The target is an HNH endonuclease signature motif containing protein from Actinomycetes, possibly a single domain of it.

Target sequence: MVGPCWTWTGYRDRDGYGRFSVQGRTYMAHRYAYSQLVGQIPPGLVLDHLCRNPGCVNPDHLEPVTPAENTRRSEPAKRTHCIRGHEFTPANTYFRTPASDGVRQCRACNSDAVARYKARKKEPQAA

Starting nanobody, numbered sequentially along the chain: QVQLQESGGGLVQPGGSLRLSCAASGFTFSDAAMRWYRQAPGEEREFVAFISGSGSKTNYADSVKGRFTISRDNGKNTLYLQMNSLKPEDTAVYFCVAIDPNLNPSWGQGTQVTVSS

A model of the two together, with the target as the first chain:
């Protein structure tokens, strides 16, 4: 991947995409950044995160693609990182049984969720 | 503090060439996307060219495509605009603009380009 991720530091939705609101209108950060910096996203196309970090707004990491191609690229087996940006290394990957059905799970996300549950009455944990 | 200093402007005849430079300091240059804008007297500012932080993505206004080339040297913290086949309508003040990872723009002071016989 060329250059660093520009990871959104504001609100991120449950799928990891950055969002912000101006005057009551909500924007997806990566689409806004692309349209303002590079230019109009061609009609009928969506933006794919080449870095697999849904919070990234770096135009170098965004590619306009057809919805069909985006779906093909997003297949679980082809991901290098989970939705929160952790890499699927062998050490960070597990399969829950029997409902795994070949779908990789991220150990770092599970550990963070467990830590949040245990620390629930102490302080919020940064994402 | 972000500082952007354009240079290389001047007077040139139609059909001539100029190369503008923009020296950057006060931030991590390779993290920023860069743009050139221009403004002729009495006109609104006009987008000229865009280049991503790595240099892998570029875009140009239709009026300059094929004549102007944006480039950057991240080792020298410098943005360039090569302007060939210059026309009188290219006469303007040219501005360098840095867009940081938080999408905040910073503007240079501009350099005058005048194309006339």
């Amino acid at each position: 991947m060329v250059g660093p991720c520009w990871t959104w530091t504001g609100y991120r939705d449950r799928d990891g995409y950055g969002r912000f609101s101006v005057q009551g209108r909500t924007y997806m950060a990566h689409r806004y950044a692309y349209s303002q910096l590079v230019g109009q996203i061609p009609p009928g196309l969506v933006l794919d995160h080449l870095c697999r970090n849904p919070g990234c707004v770096n135009p170098d990491h965004l590619e306009p693609v057809t919805p069909a191609e985006n779906t093909r690229r997003s297949e679980p087996a082809k991901r290098t990182h989970c939705i929160r940006g952790h890499e699927f290394t062998p050490a960070n990957t597990y399969f829950r049984t029997p409902a795994s059905d070949g779908v990789r799970q991220c150990r770092a996300c599970n550990s963070d969720a467990v830590a949040r549950y245990k620390a629930r009455k102490k302080e919020p944990q940064a994402a | 503090q972000v500082q952007l200093q354009e240079s290389g402007g001047g007077l040139v005849q139609p059909g001539g060439s100029l190369r503008l430079s923009c020296a950057a300091s006060g931030f991590t240059f390779s993290d920023a996307a860069m743009r050139w804008y221009r403004q002729a007297p009495g006109e609104e500012r006009e987008f000229v060219a865009f280049i991503s932080g790595s240099g892998s993505k570029t875009n140009y206004a239709d009026s300059v495509k094929g004549r102007f080339t944006i480039s950057r040297d991240n080792g020298k913290n410098t943005l360039y605009l090569q302007m060939n086949s210059l026309k009188p309508e290219d006469t303007a003040v040219y501005f360098c603009v840095a867009i940081d990872p938080n999408l905040n723009p910073s503007w240079g002071q501009g350099t005058q380009v005048t194309v006339s016989s």

None of these binders has been made or assayed, and all structures and binding effects here are computed predictions.

Trial 1 makes the mutation S52G in the binder's CDR2, where the serine hydrogen-bonds to target D60. The variant ranks worse than the starting design, which remains the incumbent. The complex can no longer be modelled with confidence, so there are no new contacts to read. Glycine has no hydroxyl to offer the aspartate and also makes the loop more flexible, and either could account for the loss.

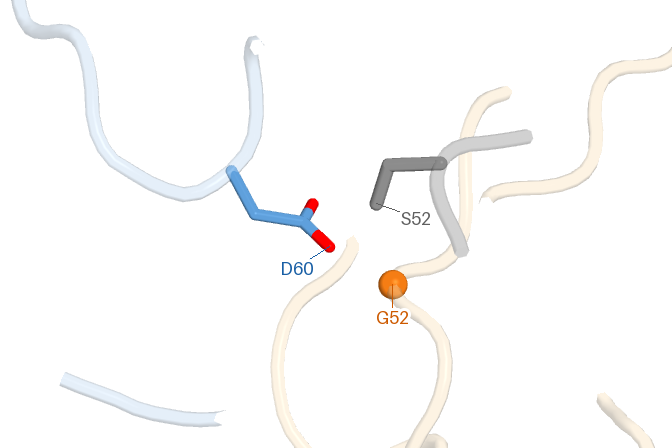
S52G beside target D60, with the old side chain in gray, the new one in orange and the target's residues in blue. Here and below, any dashes link polar atoms that lie close in one sampled model; the text goes by what most predictions agree on, which may be fewer bonds.

Trial 2 combines S54D and K57G in CDR2 with I99L in CDR3. Binder S54 packs against target V2 and hydrogen-bonds to D60 through both its backbone and its side chain. Binder K57 lies against target P59 and hydrogen-bonds to the backbone of P59 and L62, while binder I99 rests on target L37. Predicted affinity falls sharply, and the mutations are dropped. The variant has no reliable pose, and the blame cannot be assigned to one change. The CDR2 pair is the more suspect on chemical grounds: aspartate brings a negative charge up to target D60, and glycine removes everything the lysine side chain supplied.

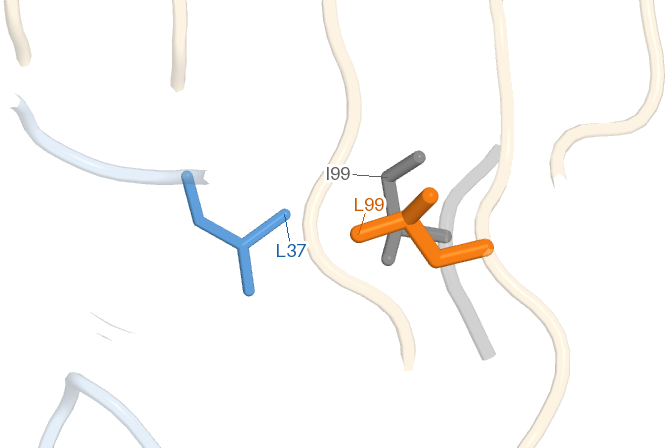
I99L and target L37, with the variant laid onto the earlier design's pose.

Trial 3 brings together F50G, S56H and D100N. In CDR2, F50 packs against target L37 and V38, and S56 hydrogen-bonds to target D60. In CDR3, D100 only grazes target W6. This combination is expected to reduce affinity and is not kept. Its placement on the target is uncertain. Stripping the aromatic ring from a hydrophobic contact is a plausible cause, although the effects of the three mutations cannot be separated here.

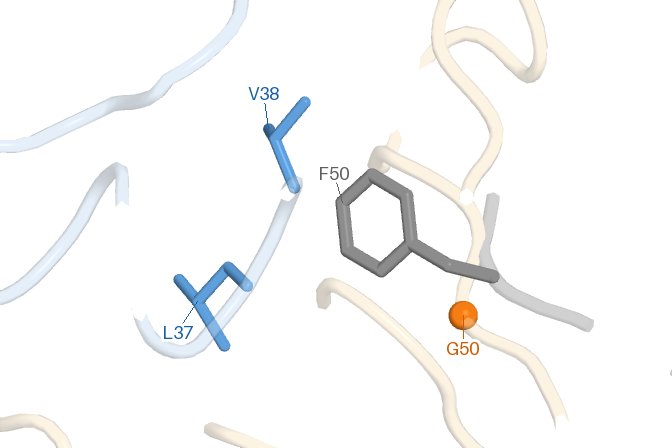
F50G with target L37 and V38.

Trial 4 changes the binder's position 50 alone, with F50L replacing the ring that covers target L37 and V38. The design ranks worse, leaving the starting sequence as the incumbent. No dependable binding mode emerges. Leucine is still hydrophobic, so greasiness alone appears insufficient, and this patch probably favors the larger, flatter surface of phenylalanine.

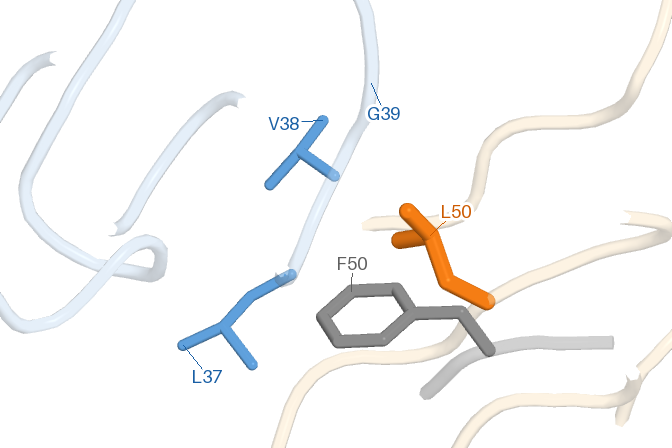
F50L with target L37, V38 and G39.

Trial 5 introduces S56F, exchanging a CDR2 serine that hydrogen-bonds to target D60 for an aromatic residue. Predicted affinity increases, and the variant becomes the incumbent. F56 makes no consistent contact with the target, but elsewhere D31 in the binder's CDR1 now packs against target P4. The hydrogen bond from position 56 is evidently dispensable in the model. The phenylalanine may act indirectly, by shifting how the loops sit, though its own contacts do not explain the gain.

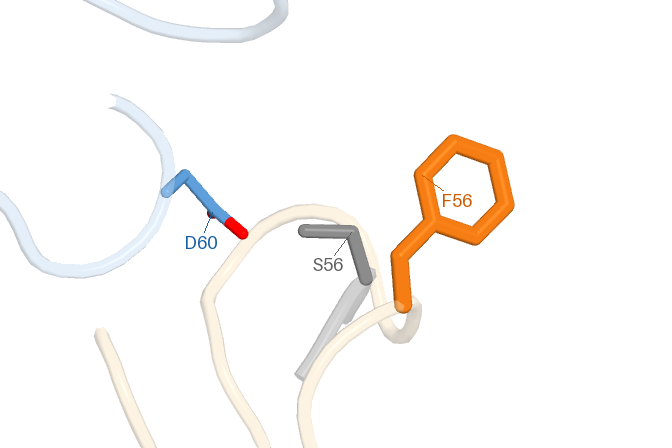
S56F and target D60.

Trial 6 makes S54N on this new background. The binder's serine sits against target V2 and engages D60 with both backbone and side-chain hydrogen bonds. The mutation is predicted to destabilize the complex severely and is discarded. The model cannot settle on a pose. Asparagine can also donate hydrogen bonds, but its amide is bulkier and reaches farther than a hydroxyl, so it may not fit while the backbone stays close to D60.

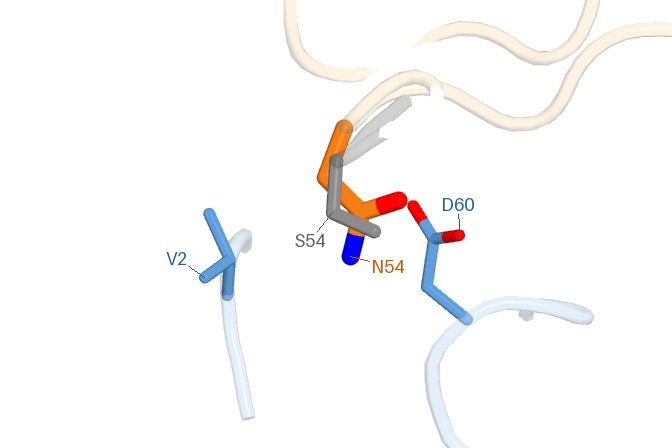
S54N with target V2 and D60.

Trial 7 replaces the same serine, between target V2 and D60, with lysine (S54K). It ranks far worse than the incumbent, which stays in place. Again the docking is unreliable. A positive charge might seem a natural partner for D60, but lysine carries it at the end of a long chain. Aspartate, asparagine and lysine have all appeared at position 54 in much poorer designs, the first alongside other mutations, which suggests that small size and hydroxyl geometry matter more here than charge.

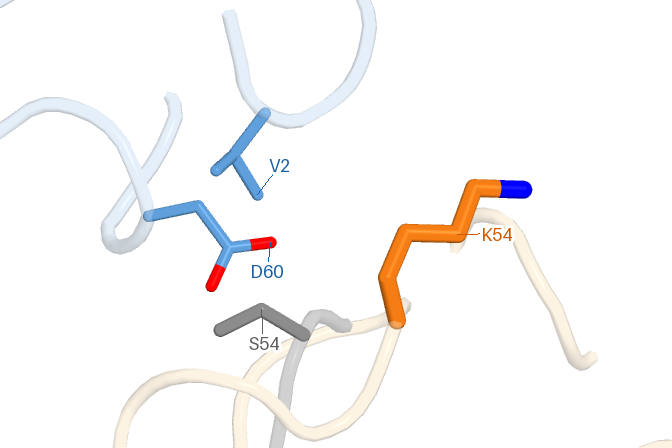
S54K with target V2 and D60.

Trial 8 groups S52T in CDR2 with D100E and P101W in CDR3. Binder S52 hydrogen-bonds to target D60, D100 brushes target W6, and P101 packs against that same tryptophan. Predicted affinity decreases steeply, and none of the three is carried forward. Without a trustworthy structure, the cause remains open. Threonine keeps the hydroxyl but adds a methyl group that could crowd the D60 site, while tryptophan replaces a compact, loop-stiffening proline with a much larger residue.

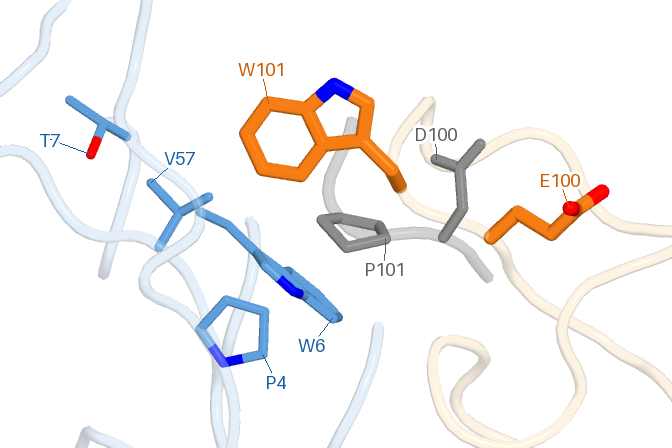
P101W and D100E with target P4, W6, T7 and V57.

Trial 9 applies F50R. In the incumbent, the binder's F50 packs against target L37, V38 and P59. The mutation is expected to reduce affinity greatly, so phenylalanine is retained. The variant has no well-defined position on the target. Arginine would put a charged group against nonpolar side chains, which probably adds a desolvation cost to the loss of ring packing already suggested by leucine.

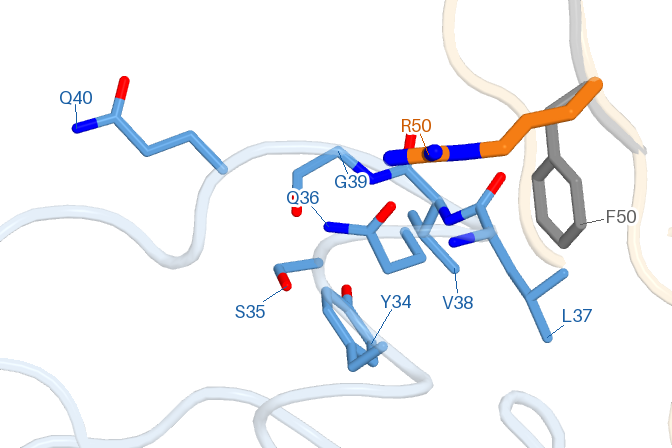
F50R laid onto the earlier design's pose, with target Y34, S35, Q36, L37, V38, G39 and Q40.

Trial 10 joins A33V in CDR1 to F50M and N59R in CDR2. Binder A33 lies at the edge of target W6, and F50 covers target L37, V38 and P59. Binder N59 packs against target V38 and hydrogen-bonds to its backbone. Predicted affinity falls, and the incumbent is unchanged. The modelled complex is too uncertain to yield contacts. The result fits the pattern that every design lacking F50 ranks lower, but the extra bulk at positions 33 and 59 could contribute as well.

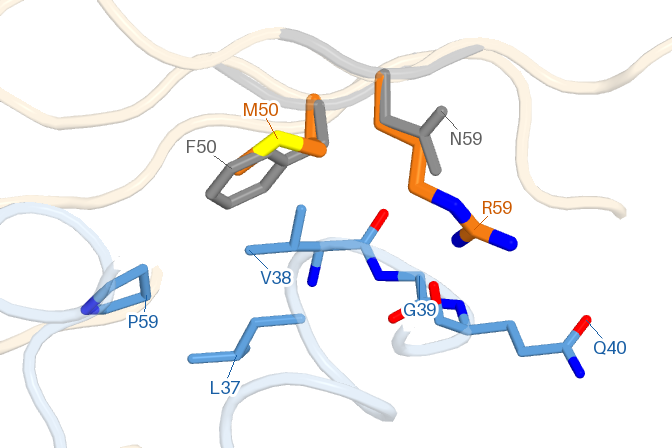
F50M and N59R laid onto the earlier design's pose, with target L37, V38, G39, Q40 and P59.

Trial 11 makes R35Y in CDR1. The binder's arginine hydrogen-bonds to the backbone of target Q36 and packs against L37. The tyrosine variant ranks far worse and is set aside. No credible pose is found for it. A rigid ring probably cannot follow the path of the flexible arginine side chain, and it may crowd L37 or neighboring binder residues. The loss could therefore reflect shape as much as the missing hydrogen bond.

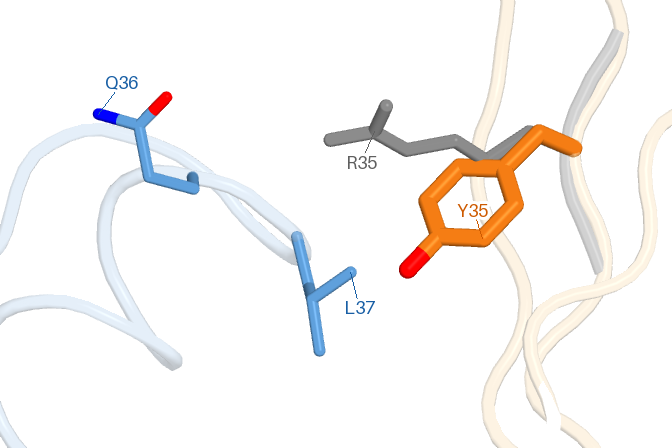
R35Y laid onto the earlier design's pose, with target Q36 and L37.

Trial 12 takes D100N by itself, neutralizing the CDR3 aspartate that only grazes target W6. Predicted affinity is essentially unchanged, and the incumbent keeps its place with D100. N100 has no persistent target contact, although the neighboring I99 now packs against target W6. The charge at position 100 seems to matter little on this background. That makes D100N an unlikely cause of the decline in trial 3.

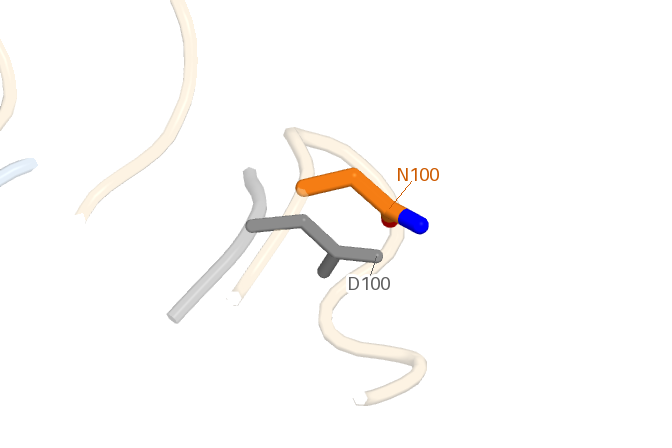
D100N, with no target residue near enough to be drawn.

Trial 13 makes D31F at the CDR1 position that packs against target P4. The variant ranks about level with the incumbent and is not adopted. F31 keeps the contact with P4 and extends it to target G3. The broader contact brings no predicted benefit, perhaps because this part of the interface is exposed and accepts either a charged or an aromatic side chain.

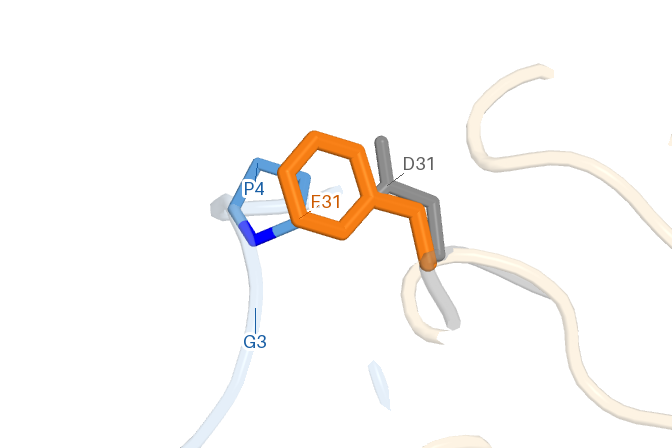
D31F with target G3 and P4.

Trial 14 alters CDR3 with I99L, N102R and P105E. Binder I99 packs against target L37, whereas N102 and P105 have no regular contact with the target. Together the mutations are predicted to stabilize the complex substantially, and all three pass into the new incumbent. L99 packs against both W6 and L37 of the target. R102 and E105 make no lasting target contact, and binder R35 loses its hydrogen bond to the backbone of target Q36.

Leucine branches farther from the backbone than isoleucine, which may help it span the two hydrophobic residues. It cannot take sole credit, however, since the other mutations could reshape the loop, and I99 also reached W6 in trial 12 without any gain. The result does suggest that the CDR2 mutations caused the drop in trial 2, and that the bond to Q36 is not essential.

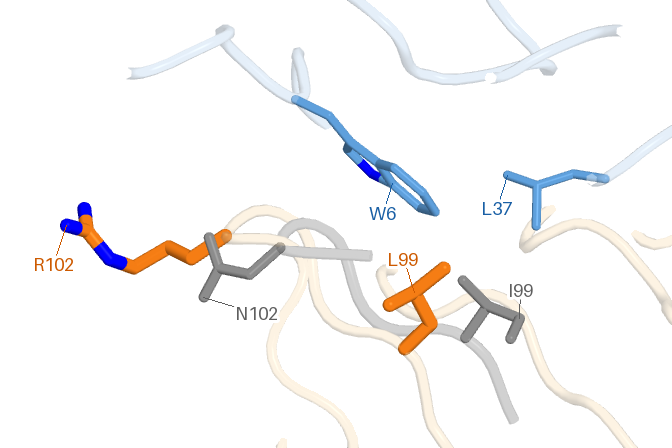
I99L and N102R with target W6 and L37.

Trial 15 introduces D100F, replacing the CDR3 aspartate at the fringe of target W6. The mutation is expected to enhance affinity and is kept. F100 has no stable contact with the target, so direct packing does not explain the improvement. Since asparagine made little difference here on an earlier background, the ring may matter more than the loss of charge, possibly by supporting the loop's conformation.

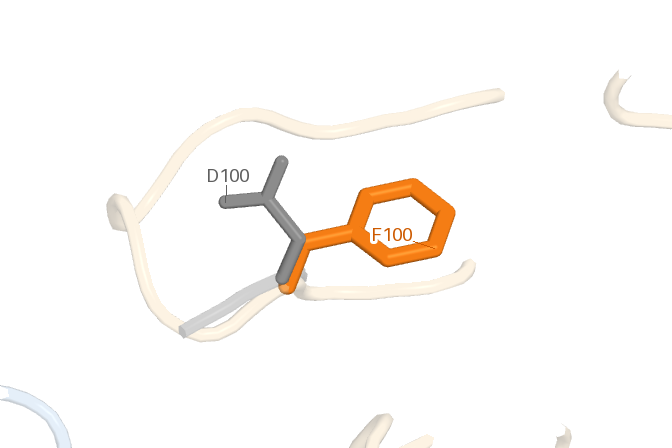
D100F, with no target residue within drawing range.

The design from trial 15 is the best overall. It carries S56F, I99L, D100F, N102R and P105E, ranks far better than the starting nanobody, and has a confidently predicted interface.

Final sequence: QVQLQESGGGLVQPGGSLRLSCAASGFTFSDAAMRWYRQAPGEEREFVAFISGSGFKTNYADSVKGRFTISRDNGKNTLYLQMNSLKPEDTAVYFCVALFPRLNESWGQGTQVTVSS

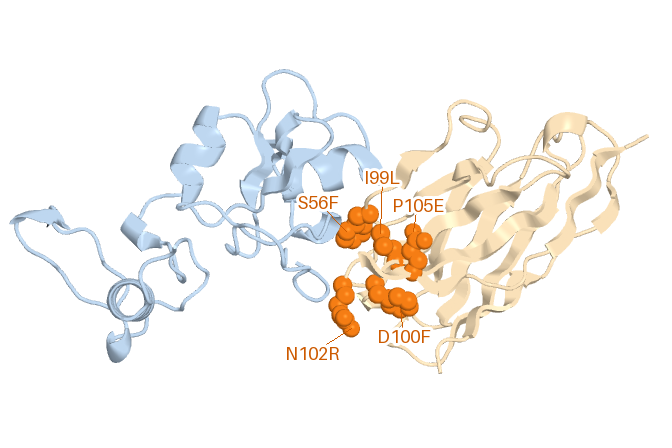
The whole final complex, with the target in pale blue, the binder in pale orange and the side chains that differ from the start as orange spheres.

On this target, the predictions favor a binder that pairs a close polar fit around D60 with hydrophobic cover of W6, L37 and V38. Target D60 takes hydrogen bonds from the binder's S52 and S54 side chains and from the backbone of G53 and S54. Both serines are best retained, avoiding glycine at 52 and larger side chains at 54, even positively charged ones. Binder K57 packs against target Y34, V38 and P59 and bonds to the backbone of P59 and L62, so a long hydrogen-bond donor seems suitable, although it was never varied alone.

On the hydrophobic side, the predictions favor phenylalanine at binder position 50 over target L37, with N59 against V38 and leucine at 99 spanning L37 and W6. The binder's A33, P101 and L103 complete the nonpolar surface around W6. Smaller, flexible or charged replacements for F50 are disfavored, as is tyrosine in place of R35, while position 31 accepts aspartate or phenylalanine beside target P4. Phenylalanines at binder positions 56 and 100 raise predicted affinity without steady target contacts, and R102 and E105 are supported only in combination with L99.